The target is a Dabb family protein from Actinomycetota.

Target sequence: MIRHTVAWKFREGVDAQTEYSVLEELSRFPEEFPAMRGWTIGPNLSDRDDTYTHAFTVDFDTEDELQAYLRSEQHEMYVATRWREVVAARAIVTLEILG

Starting binder sequence: SVIEELFEIFDEFREVMLEAIAEGRARISEEELERQVERLKERLRRQGPKKAASSLAWLLVKYLSREVAEEFLRRLVAVLER

In silico complex, binder last:
Amino acid sequence: MIRHTVAWKFREGVDAQTEYSVLEELSRFPEEFPAMRGWTIGPNLSDRDDTYTHAFTVDFDTEDELQAYLRSEQHEMYVATRWREVVAARAIVTLEILG
Amino acid sequence: SVIEELFEIFDEFREVMLEAIAEGRARISEEELERQVERLKERLRRQGPKKAASSLAWLLVKYLSREVAEEFLRRLVAVLER
């Protein structure tokens, strides 16, 4: 099983309306990508590190399913139109869960 | 002040949510709602207006319709731009 985590910080000029819209759009991803398991998203509540303001985590049964999502037209369009406009910084961590 | 205005917005959010719970429009207990509102207020005190506003924005996505959420979002934008 593959666990894919993305943490991000919104650009300085992003307001609460835009944050709401992005969180709403991202919350629809499990419906758009049926291979996704255990979708979790929300604000970073950590007192120890505020480099990133939000994160999501999702699981895929296989790396091939993760790669299909990453290369999908829906994913590529979202990255090109919305994500690049609103995200100042991100970190991507992908790990394997061994049973 | 910005802090006082945000406390007022959080109290209004609580009242709107209590109505939504009573009408079966929100799936959260009153006890959990009170915990969430207290967490908003604590985050405002400890981490400031912007982080507390981000926490409310996520609660709006999770629990309220876009129509209801838009009024809160407009007020958050206005308060934080001062």

All structures here, and the effect of every sequence change, were computed with a structure prediction model, from how it judged the interface; nothing was measured.

The starting design served as the first baseline, a term that always means the best design so far, on which each new mutant was built. The first mutant carried Trp58→Ala, in helix 3 of the binder, and was predicted to bind more weakly than the baseline. Trp58 had packed against the target's Leu23, Ile41, Gly42 and Pro43, whereas Ala58 reached only Pro43. The likely reason is size: a large aromatic side chain covered a nonpolar patch that a methyl group could not. The baseline stayed as it was.

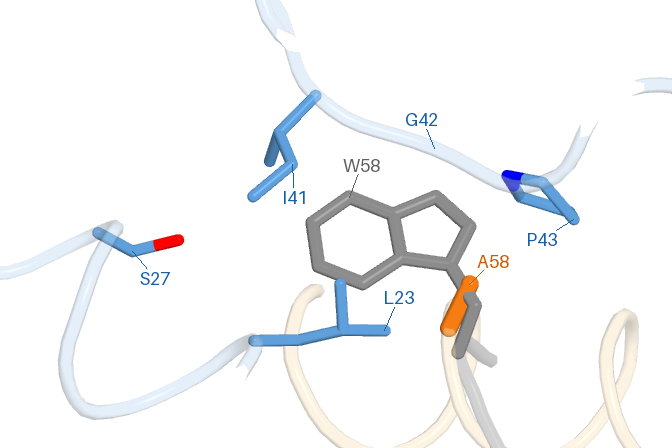
Close-up of Trp58→Ala, with the old side chain in gray, the new one in orange and the target's Leu23, Ser27, Ile41, Gly42 and Pro43 in blue. Here and below, any dashes link polar atoms that lie close in one sampled model; the discussion ignores those that don't recur across predictions.

The next mutant combined Val61→Arg in helix 3 + Leu73→Tyr in helix 4, and was predicted to destabilize the complex strongly. In the baseline, Val61 packed on the target's Tyr20, Leu23 and Glu24, while Leu73 packed on Ala16, Gln17 and Tyr20. The model could place neither new side chain with confidence. A charged Arg in a largely nonpolar contact is a plausible source of trouble, but the two replacements were made together, so the loss cannot be assigned to either one. The baseline was kept.

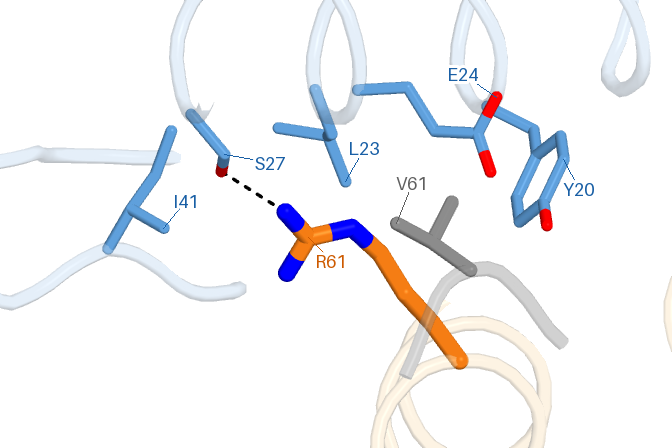
Close-up of Val61→Arg, with the target's Tyr20, Leu23, Glu24, Ser27 and Ile41.

Arg43→Lys, in helix 2, came next, and the model rated this mutant less likely to bind than the baseline. Arg43 had rested against the target's Leu45; the position of Lys43 was left uncertain. Both side chains are long and positively charged, so a change of charge cannot be the reason. The lost contact points the same way as the outcome, but it is too little to explain it. The mutant was not carried forward.

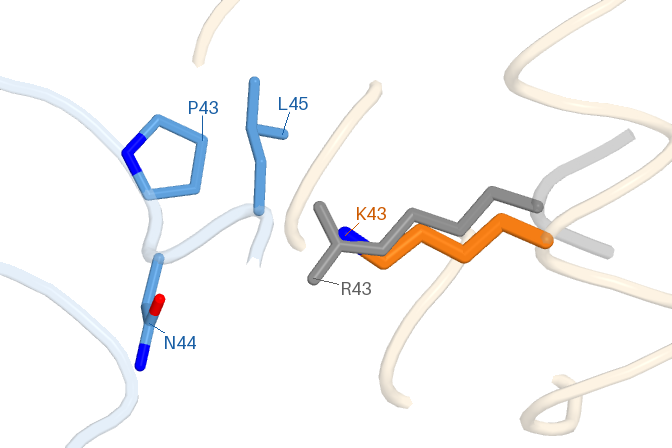
Close-up of Arg43→Lys, with the target's Pro43, Asn44 and Leu45.

With Gln47→Phe, also in helix 2, predicted binding was weaker than the baseline's. Gln47 had made a hydrogen bond to the target's Asp47, a residue that happens to share its number. Phe47 still lay against Asp47, but an aromatic ring cannot replace that hydrogen bond, and it found no nonpolar partner on the target. This mismatch of polarity probably contributed. The baseline again stood.

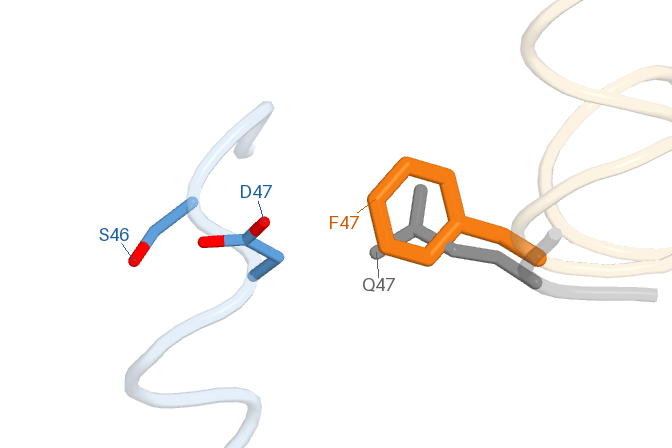
Close-up of Gln47→Phe, with the target's Ser46 and Asp47.

Glu81→Ser + Arg82→Gln changed the binder's last two residues, at the end of helix 4 and just beyond it. The double mutant was predicted to improve binding, and it became the new baseline. Neither position had a steady contact with the target before or after. The one gain was elsewhere, a salt bridge between the binder's Lys50 and the target's Glu12. The contacts do not show how the chain end could have brought this about, and the two replacements were not separated, so the improvement remains unexplained.

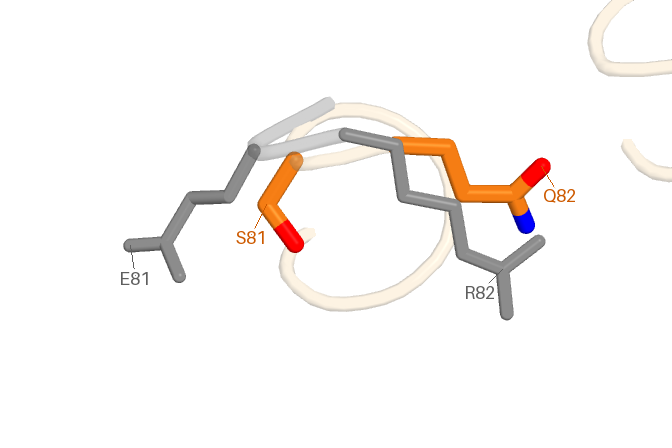
Close-up of Glu81→Ser and Arg82→Gln, with no target residue close enough to be drawn.

Gln47→Leu returned to helix 2, and this mutant was predicted to bind more tightly than the baseline, which it replaced. In that baseline, Gln47 made a hydrogen bond to the backbone of the target's Ser46. Leu47 instead packed on Leu45 and Asp47. Around it, Lys51 gained a hydrogen bond to the backbone of Asn44 but lost its salt bridge with Asp50; Arg43 lost a hydrogen bond to the Asn44 backbone, and the Lys50 salt bridge with Glu12 disappeared. Since several polar contacts were given up, the new nonpolar contact between Leu47 and Leu45 is the likeliest source of the gain.

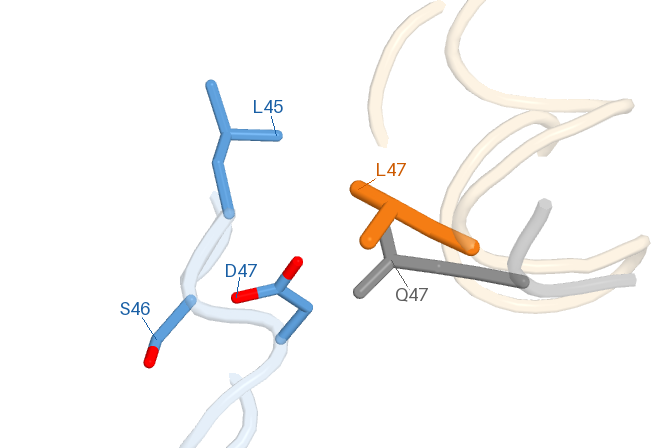
Close-up of Gln47→Leu, with the target's Leu45, Ser46 and Asp47.

Leu60→Ala, in helix 3, was predicted to impair binding severely. Leu60 had a single partner on the target, Tyr20, and the model gave no reliable placement for Ala60 against it. The smaller side chain probably left part of the Tyr20 surface uncovered. The size of the drop is striking for one contact, and the contacts alone do not account for all of it. The baseline did not change.

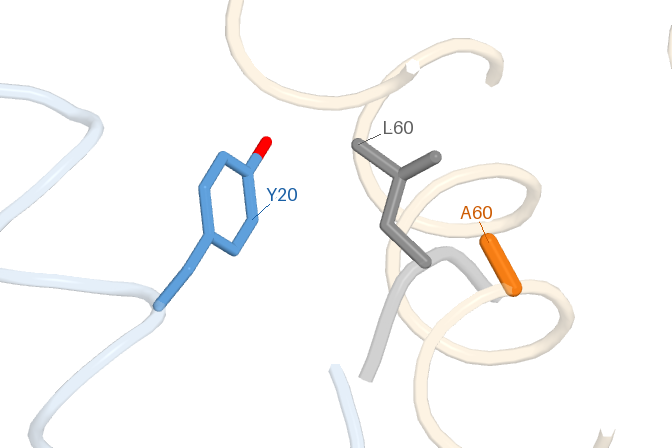
Close-up of Leu60→Ala, with the target's Tyr20.

Ser65→Phe + Arg66→Phe placed two aromatic residues side by side, in the loop before helix 4 and at the start of that helix. This mutant was predicted to bind far more weakly than the baseline. Ser65 had only grazed the target's Tyr20, while Arg66 packed on Tyr20 and made a hydrogen bond to Ser21. Neither Phe was placed confidently. Phe has no polar group in its side chain with which to replace the Ser21 hydrogen bond, which may explain part of the loss, although the pair was tested only together. The baseline was retained.

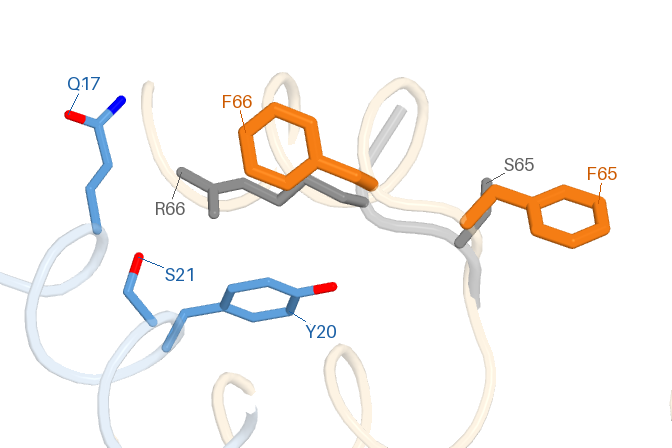
Close-up of Arg66→Phe and Ser65→Phe, with the target's Gln17, Tyr20 and Ser21.

In helix 3, Ala57→Ile was predicted to stabilize the complex by a large margin, and the mutant became the new baseline. Ala57 had made only marginal contact with the target's Glu19 and Tyr20. Ile57 packed on both and also on Ala16. Nearby, Lys51 regained its salt bridge with Asp50, and Ser54 came to rest against Pro43. A larger nonpolar side chain, filling space that Ala had left open, is the simplest reading.

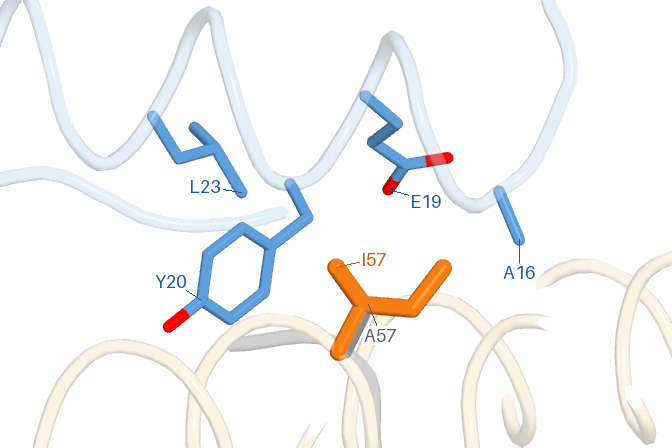
Close-up of Ala57→Ile, with the target's Ala16, Glu19, Tyr20 and Leu23.

Arg43→Gly removed the whole side chain at a position already tested with Lys, and predicted binding was about the same as the baseline's. The contact between Arg43 and the target's Leu45 was gone, as were the Lys51 salt bridge with Asp50 and the packing of Ser54 on Pro43. That these losses cost so little suggests that, in this background, none of them carried much of the predicted binding. With no gain to keep, the baseline remained.

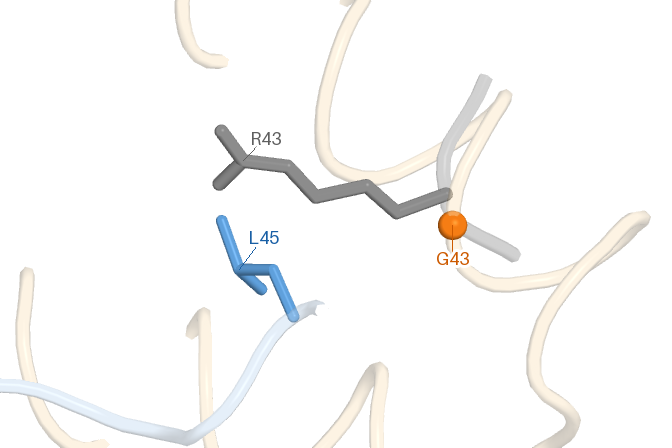
Close-up of Arg43→Gly, with the target's Leu45.

Val61→Phe, in helix 3, was predicted to destabilize the complex. Phe61 kept all of Val61's partners on the target, Tyr20, Leu23 and Glu24, and added Ser27; Arg66 also gained a salt bridge with Glu24. In exchange, Trp58 lost its contact with Ile41, and Leu73 lost its contact with Gln17. The ring may simply have been too bulky, costing its neighbors more than it gained. The baseline was left in place.

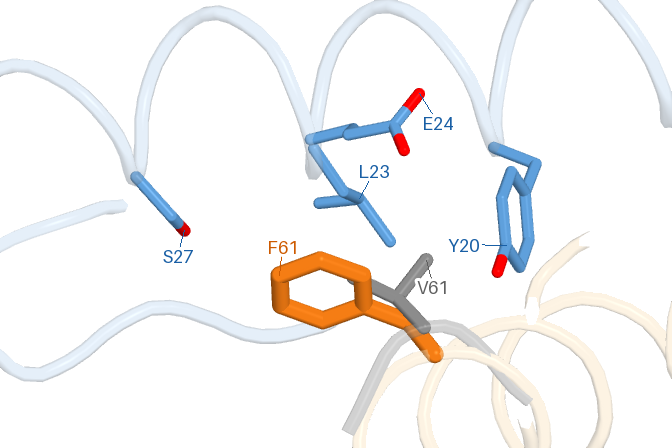
Close-up of Val61→Phe, with the target's Tyr20, Leu23, Glu24 and Ser27.

Leu64→Phe, in the loop between helices 3 and 4, left predicted binding essentially unchanged. Leu64 had scarcely met the target's Tyr20. In the mutant, the backbone of residue 64 formed a hydrogen bond to Tyr20, but the Phe side chain itself added no contact. A side chain with so small a part in the interface would be expected to matter little. The baseline was not replaced.

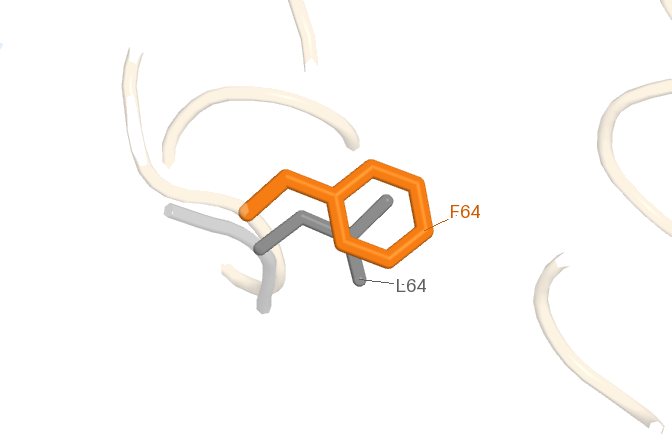
Close-up of Leu64→Phe, with no target residue close enough to be drawn.

For Arg74→Lys, in helix 4, the model saw no real difference from the baseline. Both side chains made only slight contact with the target's Gln17, and both carry a positive charge, so a neutral result is unsurprising. The mutant was set aside.

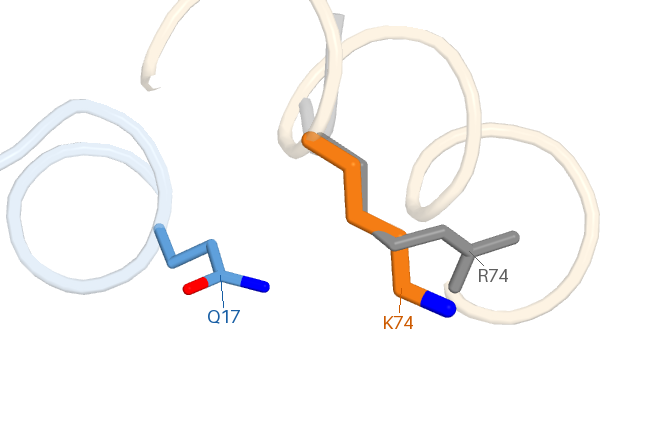
Close-up of Arg74→Lys, with the target's Gln17.

Arg43→Lys was then tried again, now on the improved baseline, and was predicted to bind about as tightly as that baseline. This time Lys43 packed on the target's Leu45 just as Arg43 had, though Leu47 lost its contact with Asp47. The preserved contact and charge fit the neutral result. The same replacement had looked harmful in the starting design, a reminder that an effect can depend on the surrounding sequence. The baseline stayed.

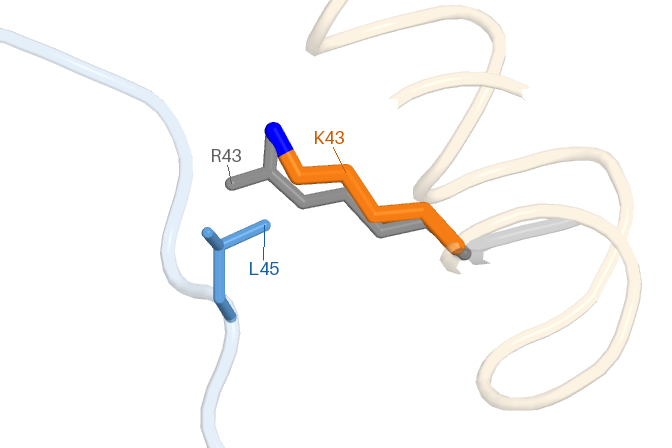
Close-up of Arg43→Lys on the later baseline, with the target's Leu45.

Leu60→Trp in helix 3 + Glu70→Tyr in helix 4 gave a mutant much less likely to bind, by the model. Trp60 still packed on the target's Tyr20, as Leu60 had. Tyr70 also packed there, giving up Glu70's hydrogen bond to Gln17. Arg66 lost its contacts with Tyr20 and Ser21 and ended up near the target's Arg28, where two positive charges should repel. Crowding by two large aromatic residues could have displaced Arg66, but the pair does not show which replacement did the harm. The baseline was kept.

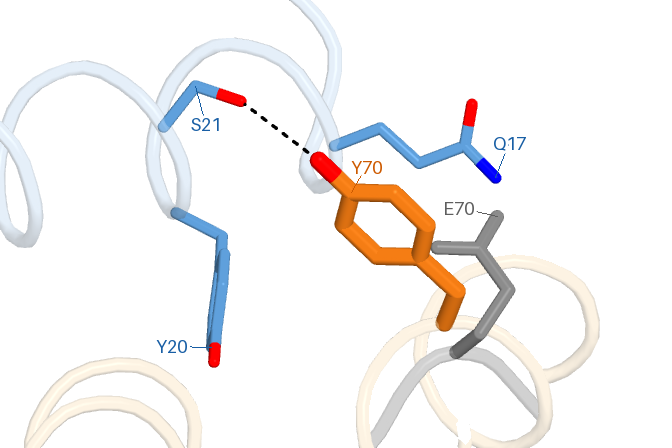
Close-up of Glu70→Tyr, with the target's Gln17, Tyr20 and Ser21.

Leu47→Arg, in helix 2, was predicted to weaken binding. Arg47 formed a salt bridge with the target's Asp47 and a hydrogen bond to the backbone of Ser46, but the packing on Leu45 was lost. So were the hydrogen bond from Lys51 to the Ser46 backbone and the contact between Ser54 and Pro43. The new polar contacts apparently did not make up for the lost nonpolar one. The baseline was unchanged.

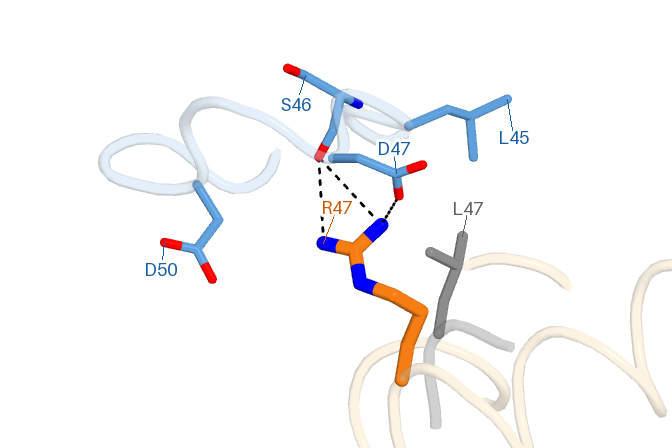
Close-up of Leu47→Arg, with the target's Leu45, Ser46, Asp47 and Asp50.

The best design overall was therefore the Ala57→Ile mutant, which also carried Gln47→Leu, Glu81→Ser and Arg82→Gln. It was predicted to bind far more tightly than the starting design.

Final binder sequence: SVIEELFEIFDEFREVMLEAIAEGRARISEEELERQVERLKERLRRLGPKKAASSLIWLLVKYLSREVAEEFLRRLVAVLSQ

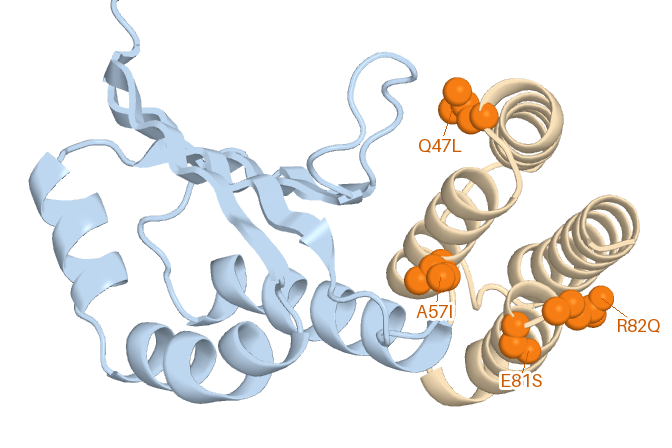
The whole final complex, with the target in pale blue, the binder in pale orange and the side chains that differ from the start as orange spheres.

What this target wants, according to the predictions, is above all a nonpolar surface around its Tyr20. Helix 3 of the binder supplies most of it. Position 57 favored Ile over Ala, position 60 needed more than Ala, and position 61 favored Val over the bulkier Phe. Position 58 favored a broad aromatic side chain, Trp, over the patch formed by Leu23, Ile41 and Pro43. In helix 2, position 47 favored Leu, which reaches the target's Leu45; Gln, Phe and Arg all fared worse in the backgrounds where they were compared.

Polar contacts belong at the rim. In the final model, Arg46 and Lys51 face the acidic Asp47 and Asp50, and Arg66 makes a hydrogen bond to Ser21, though none of these three was tested by itself. Positions 43, 64 and 74 tolerated the replacements tried on the later baseline, so they offer some freedom.

The predictions advise against shrinking the nonpolar side chains at 58 and 60, and against trading the Leu47 packing for charge. They also caution against adding bulky aromatics near Tyr20, where Phe61 did harm by itself. The pairs at 65 and 66, at 60 and 70, and at 61 and 73 did greater harm, but which member was to blame remains open.